The surface that the binder covers on this target, an AlpA-family transcriptional regulator from Sutterellaceae, is strongly basic: lysines and arginines ring a few exposed aromatic and proline side chains, partly on helices and partly on loops. The binder is an antibody Fv that meets this surface with both its heavy and light chains. Every structure and every binding outcome described here comes from a model's calculation; none is a laboratory measurement. Binder residues are labelled heavy or light and numbered sequentially along each chain; unlabelled residues belong to the target.

Target sequence: MLKEKMMSNERISGVQAVRLIPAKTVARILNINVRTVWKFMQNKPNFPQPLKRFPRYTRWNEADILNWRDTPQI

Starting Fv, heavy then light chain: VH: EVQLVESGGGLVQPGGSLRLSCAASGFTVDSYYMSWVRQAPGKGLEWVSLISKGTDETYYADSVKGRFTISRDNSKNTLYLQMNSLRAEDTAVYYCARERDERDPSSREVWGQGTLVTVSS VL: DIQMTQSPSSLSASVGDRVTITCQASQDISDDLNWYQQKPGKAPKLLIYDADSLETGVPSRFSGSGSGTDFTFTISSLQPEDIATYYCQQSRSEAWTFGQGTKVEIK

Computed backbone of the complex, before any changes:
Amino acid sequence: MLKEKMMSNERISGVQAVRLIPAKTVARILNINVRTVWKFMQNKPNFPQPLKRFPRYTRWNEADILNWRDTPQI
Amino acid sequence: EVQLVESGGGLVQPGGSLRLSCAASGFTVDSYYMSWVRQAPGKGLEWVSLISKGTDETYYADSVKGRFTISRDNSKNTLYLQMNSLRAEDTAVYYCARERDERDPSSREVWGQGTLVTVSS
Amino acid sequence: DIQMTQSPSSLSASVGDRVTITCQASQDISDDLNWYQQKPGKAPKLLIYDADSLETGVPSRFSGSGSGTDFTFTISSLQPEDIATYYCQQSRSEAWTFGQGTKVEIK
Repeated sequence: MLKEKMMSNERISGVQAVRLIPAKTVARILNINVRTVWKFMQNKPNFPQPLKRFPRYTRWNEADILNWRDTPQI
Repeated sequence: EVQLVESGGGLVQPGGSLRLSCAASGFTVDSYYMSWVRQAPGKGLEWVSLISKGTDETYYADSVKGRFTISRDNSKNTLYLQMNSLRAEDTAVYYCARERDERDPSSREVWGQGTLVTVSS
Repeated sequence: DIQMTQSPSSLSASVGDRVTITCQASQDISDDLNWYQQKPGKAPKLLIYDADSLETGVPSRFSGSGSGTDFTFTISSLQPEDIATYYCQQSRSEAWTFGQGTKVEIK
């Protein structure tokens, strides 16, 4: 089946009032530096990954970040 | 030392074509997201087009889709805007802009001084 | 498209006054809002990015606040060189949209 030509927006997540947040807000929620957010995205196992649909802006689902923060670690 | 210089503006008749150039110095044009933004005389700012860093993905405002094409020539370190089927409402000063890199807080957004395009009979 | 509405469209103030400009987005844009200054005959200049972050080299009398849909830009003590038009701009989507501008003049 041919993919639709219009831009693939992540409407599934965004349509249901999902708050999408930038790295600065991720850093604030996790109480870490913004540089650490970029390192976690690249290197930390199980760190929530950003939505792929924004070509130049990196955005996370806020709920995923909050869940990751509040999940007990080993 | 980071600079952008637009050129190629001028007077053109409706239905005509014009190519704008944006010569960059102090950085390479394929390392940043680059935009064209326009401003009609006495009016506010209107985003026109975007080209991604590292790829040739391009994006356009609805008002210019199908008529304008953004591109770059990395060997000349120059961004272009090809404008076809020009209309009176395209009359504006056209700015090129280098966007901030969100991963580098020391990067700055940089604009050229603009070039005037007048579309008139 | 995300619509950006600025208020007021123009204002006059004296040197030393506190100036406040507001911007409202048609939908939640989180912190994805920038403020620009444009002086006559010049290109726009980014002052504030991500709602409240000061661009390098911008004087500290400029500040921004807000999140979601309602944003405020403040000049704590207006200076003669601050005569300009100020624009808010959302950076949520790839298609930037700007407010209509606020012209700031000296009384």

In this starting template, heavy E99 forms a salt bridge with R56, heavy E102 hydrogen-bonds to T58 and lies against W38 and Y57, and heavy R103 also covers W38. Light D32 and D52 pair with R59 and K24. Each step below is compared with the template of the moment.

The first step is light D28W, in CDR-L1. Benchmarked against the template, the D28W variant is predicted to rank equally for binding. D28 has no steady partner on the target, whereas W28 lies against R19. Light S67 loses its hydrogen bond to the same arginine, which may offset the new contact. The template stays as it is.

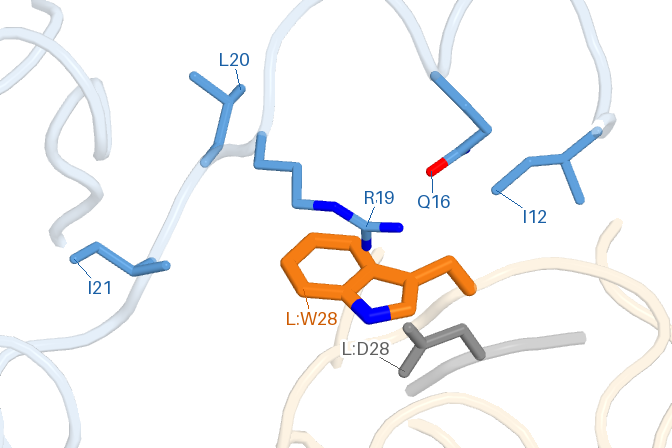
Light D28W beside R19, L20 and I21, with the old side chain in gray, the new one in orange and the target's residues in blue. The close-ups each come from a single predicted structure, whose polar contacts are dashed; the text goes by what most predictions agree on, which may be fewer bonds.

The next step is light S30G, also in CDR-L1. Predicted binding holds steady versus the template. S30 only grazes R19 and L20, and G30, with no side chain, has no steady contact at all. Little is there to lose, which probably explains the tie. The template is unchanged.

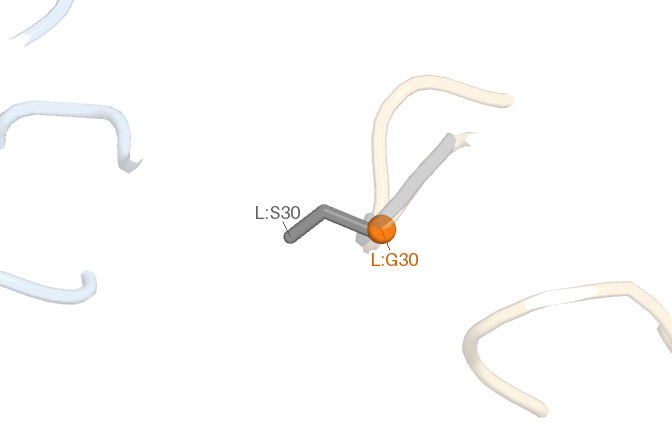
Light S30G, with no target residue close enough to be drawn.

Light S53Q follows, in CDR-L2. Its computed consequence for complex formation is no difference. S53 hydrogen-bonds to K24; the longer, still polar Q53 merely brushes that lysine, and light S67 again loses its bond to R19. The contacts thin out without a change in rank, so these hydrogen bonds may contribute little here. The template is kept.

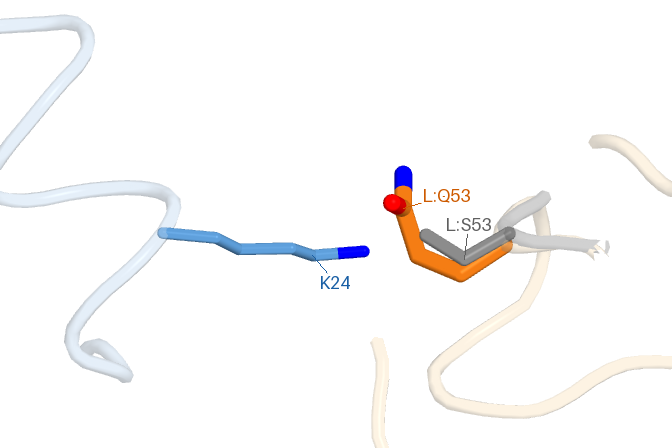
Light S53Q beside K24.

The same position is then changed to tyrosine, light S53Y. This mutation is expected to strengthen the complex with the target. In place of one hydrogen bond to K24, Y53 lies against K24 and R28 and hydrogen-bonds to T25, including its backbone, and to R28. Some contacts go elsewhere: heavy Y33 and Y59 no longer rest on P55. A likely reason for the gain is that tyrosine combines a broad aromatic face, suited to long basic side chains, with a polar hydroxyl. S53Y enters the template.

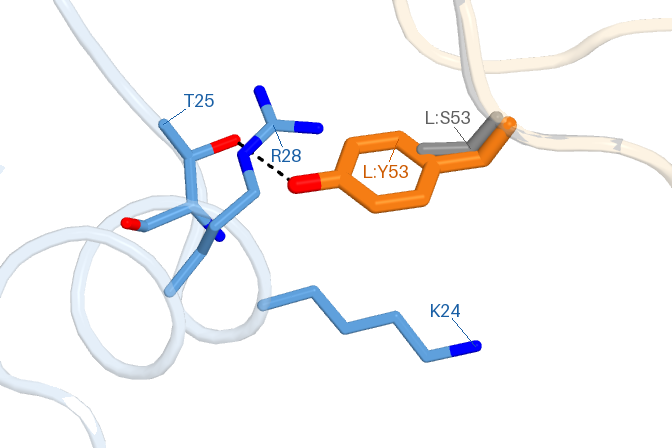
Light S53Y among K24, T25 and R28.

Two mutations come together next: heavy L50F in CDR-H2 and light S91R in CDR-L3. If the pair is tested, it should come out level with the template. F50 covers R56 much as L50 does. R91 exchanges the serine's contact with Y57 for a hydrogen bond to it, but brings a positive charge close to R56, while heavy E99 loses its hydrogen bond to Y57. Gains and losses may cancel, though the two effects cannot be separated. The template stands.

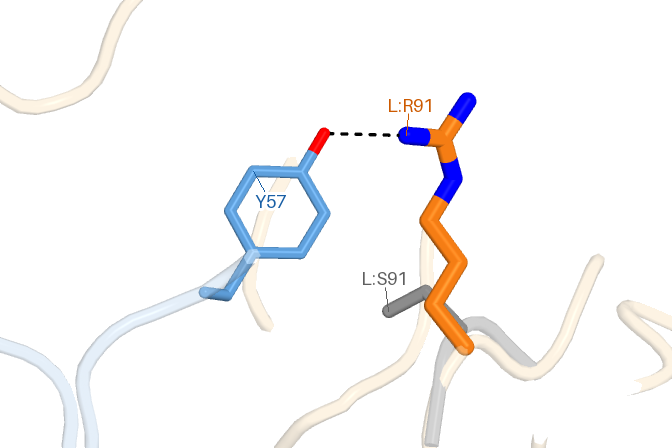
Light S91R, from the pair with heavy L50F, beside Y57.

Heavy R103A is a single mutation in CDR-H3. Benchmarked against the template, it is predicted to rank far lower for binding. R103 lies across W38; for A103 the model finds no placement it trusts, so new contacts cannot be read. Alanine is too short to cover the tryptophan as arginine does, which may be why the complex suffers. The mutation is dropped.

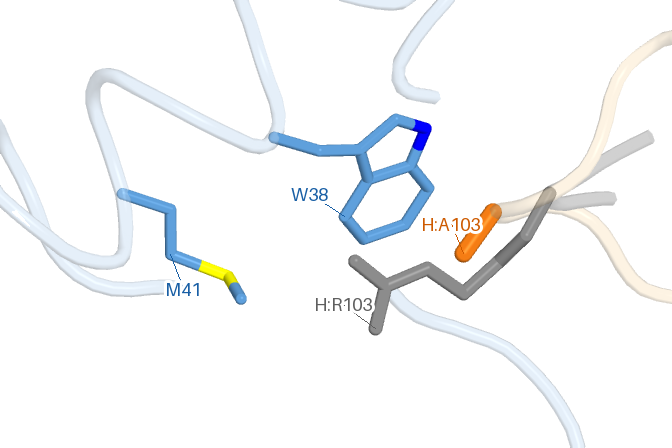
Heavy R103A near W38 and M41.

Heavy Y33W changes an aromatic residue of CDR-H1 for a larger one. Predicted binding improves over the template. Y33 hydrogen-bonds to the backbone of P55 and rests on R56; W33 gives up the hydrogen bond and keeps the contact with R56. The larger aromatic surface against the arginine plausibly outweighs the lost bond. Y33W is carried forward.

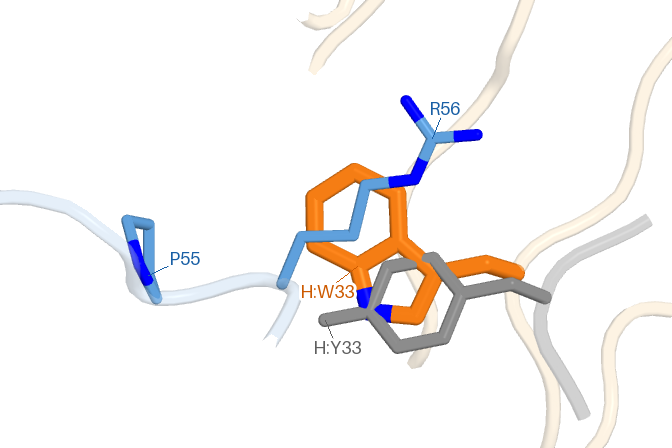
Heavy Y33W beside P55 and R56.

Light S30Q and light D50Y are made together, in CDR-L1 and CDR-L2. The computed consequence for complex formation is a large loss. In the current template S30 is better engaged than at the start: it touches R19 and L20 and hydrogen-bonds to the backbone of L20. Q30 keeps that bond and adds one to T25, but Y50 gives up D50's salt bridge with R59. The whole pose shifts, and heavy E102 loses its contacts with Y57, T58 and R59. Losing acid against a basic surface is a plausible cause, but the pair does not show which mutation is responsible. The template remains.

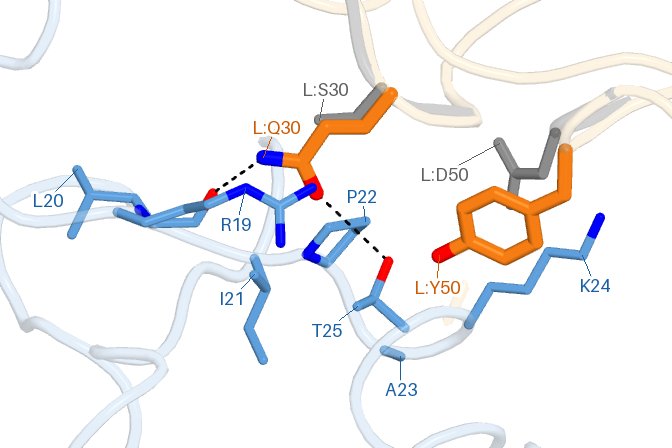
Light S30Q and light D50Y among R19, L20, P22, K24 and T25.

Heavy E102M, in CDR-H3, is expected to weaken the complex with the target severely. E102 is a hub: it touches W38, Y57 and T58, hydrogen-bonds to T58 and its backbone, and pairs with R59. No reliable placement emerges for M102. Methionine is similar in size but has no charge, so the missing polar contacts probably matter more than bulk. The template keeps its glutamate.

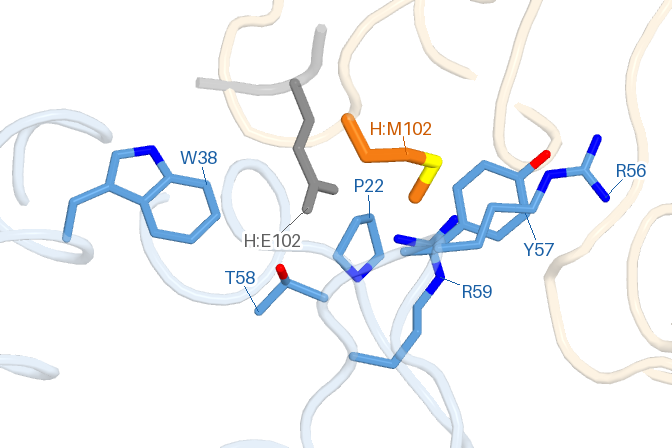
Heavy E102M facing W38, Y57, T58 and R59.

Light S93R and light W96Y are paired in CDR-L3. If tested, they should come out level with the template. S93 only skims R56, and R93 finds no steady partner. Y96 still lies against R56, as W96 does; one aromatic ring seems to serve about as well as the other. Neither mutation is adopted.

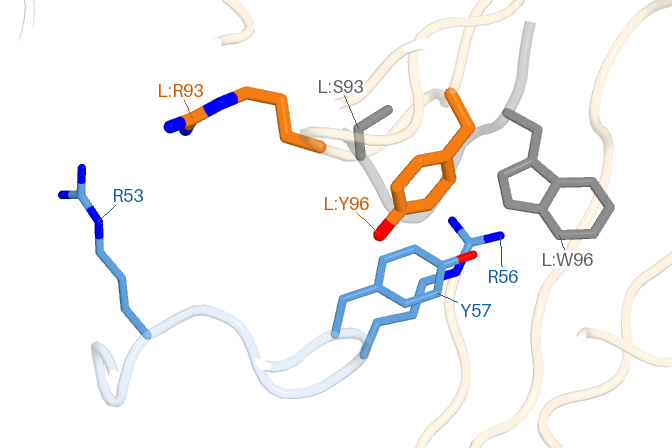
Light W96Y and light S93R near R56 and Y57.

Heavy E102P is combined with light D31Y, in CDR-L1. Benchmarked against the template, the pair is predicted to rank far lower for binding. It removes E102's polar contacts and the salt bridge between light D31 and R19, and neither new residue is placed with confidence. Two acids leave a basic surface at once, a likely cause of the fall, but their shares cannot be divided. The template is retained.

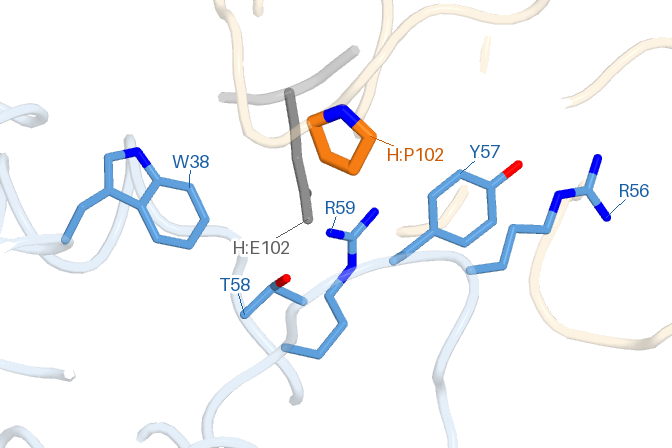
Heavy E102P, from the pair with light D31Y, facing W38, Y57, T58 and R59.

Light D52W and light S91W are introduced together, in CDR-L2 and CDR-L3. Predicted binding deteriorates sharply versus the template. D52 now pairs with R28, and S91 lies against Y57; neither tryptophan has a trusted placement. Two bulky side chains may not fit where small ones sit, but the pair leaves open which one does the harm. Both are discarded.

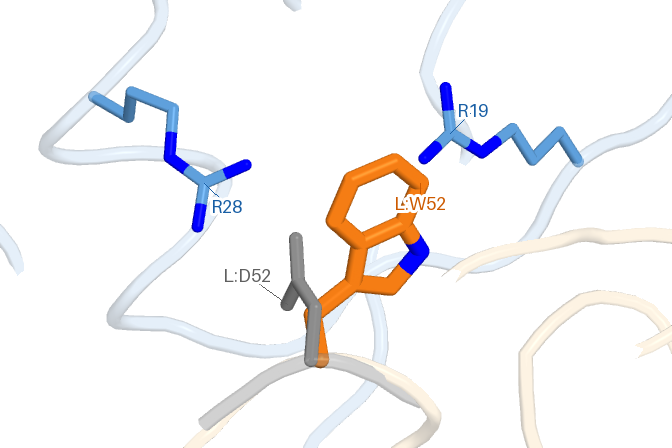
Light D52W, from the pair with light S91W, near R19 and R28.

Heavy D30S and heavy E99D are made together, in CDR-H1 and CDR-H3. Their computed consequence for complex formation is a gain. Residue 30 has no steady contact before or after. D99 keeps the salt bridge with R56 and adds a hydrogen bond and close contact with Y57, while heavy S35 gains a hydrogen bond to R56. The shorter acid may suit this spot better, although D30S is not tested apart from it. Both join the template.

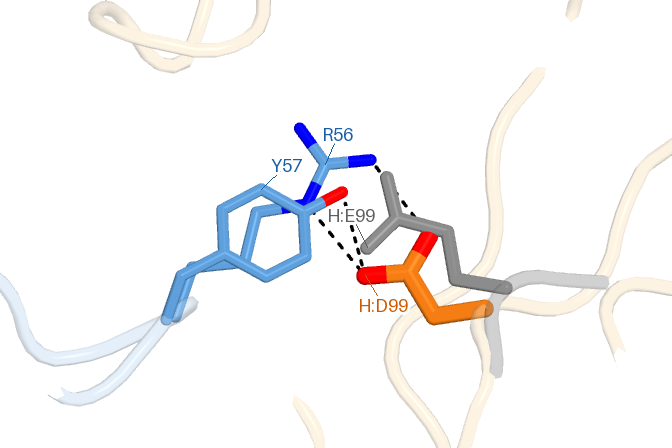
Heavy E99D, from the pair with heavy D30S, beside R56 and Y57.

Light S30V returns to CDR-L1 as a single mutation. It is expected to weaken the complex with the target greatly. V30 still touches R19 but loses S30's contact with L20 and the hydrogen bond to its backbone. Heavy D99 also loses its contacts with Y57. Valine cannot make a side-chain hydrogen bond, a probable part of the cause. Serine stays.

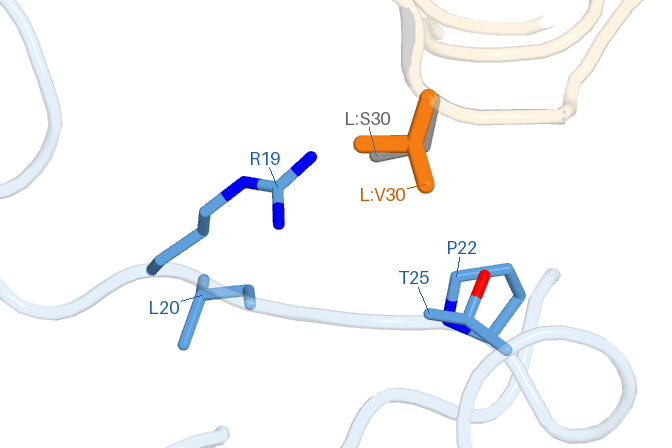
Light S30V near R19, L20 and T25.

Light D28E and light D52G are made together, in CDR-L1 and CDR-L2. If tested, the pair should come out ahead of the template. E28 only skims V18, much as D28 skims A17. G52 gives up the salt bridge with R28, and light Y53 loses its hydrogen bond to R28. The contacts do not explain the gain, and it cannot be assigned to either mutation. Both are carried forward.

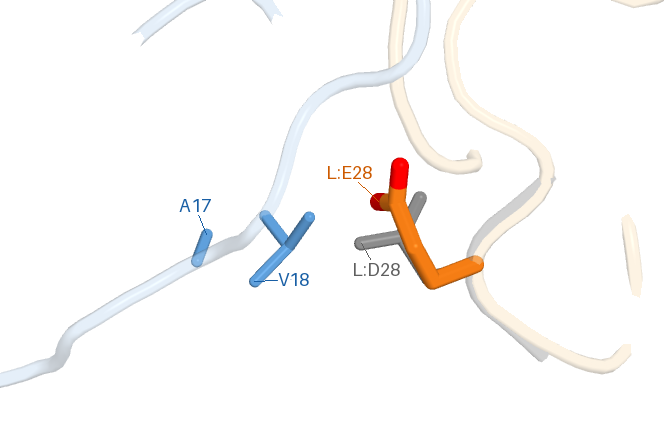
Light D28E, from the pair with light D52G, near A17 and V18.

This last template is the best design overall, predicted to bind far better than the start. It carries heavy D30S, Y33W and E99D, and light D28E, D52G and S53Y.

Final Fv, heavy then light chain: VH: EVQLVESGGGLVQPGGSLRLSCAASGFTVSSYWMSWVRQAPGKGLEWVSLISKGTDETYYADSVKGRFTISRDNSKNTLYLQMNSLRAEDTAVYYCARDRDERDPSSREVWGQGTLVTVSS VL: DIQMTQSPSSLSASVGDRVTITCQASQEISDDLNWYQQKPGKAPKLLIYDAGYLETGVPSRFSGSGSGTDFTFTISSLQPEDIATYYCQQSRSEAWTFGQGTKVEIK

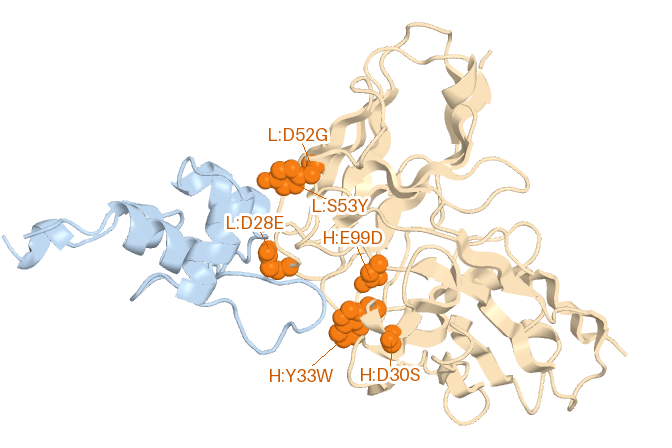
The whole final complex, target in pale blue and binder in pale orange, with the side chains that differ from the start as orange spheres.

Taken together, the predictions favor a binder that meets this basic surface with well-placed acids and aromatic rings. Heavy 102 carries much of the interface and seems to need glutamate: methionine alone fails, and so does proline alongside a second mutation. Heavy 103 wants a long side chain over W38; alanine is the only replacement tried. Heavy 99 needs an acid for R56, with aspartate perhaps better than glutamate. Heavy 33 favors tryptophan against R56, and light 53 favors tyrosine over serine or glutamine, next to K24, T25 and R28. Light 30 is best left as serine once it bonds to L20; glycine is tolerated only in the starting design, before that bond forms. Light D31 and D50 are prudent to keep, since they pair with or sit near basic residues, though each is replaced only in a failing pair. Not every acid is needed, as light D52 gives way to glycine in a pair that gains. The main things to avoid are removing the CDR-H3 contacts with W38 and T58, and placing tryptophan at light 52 and 91 together.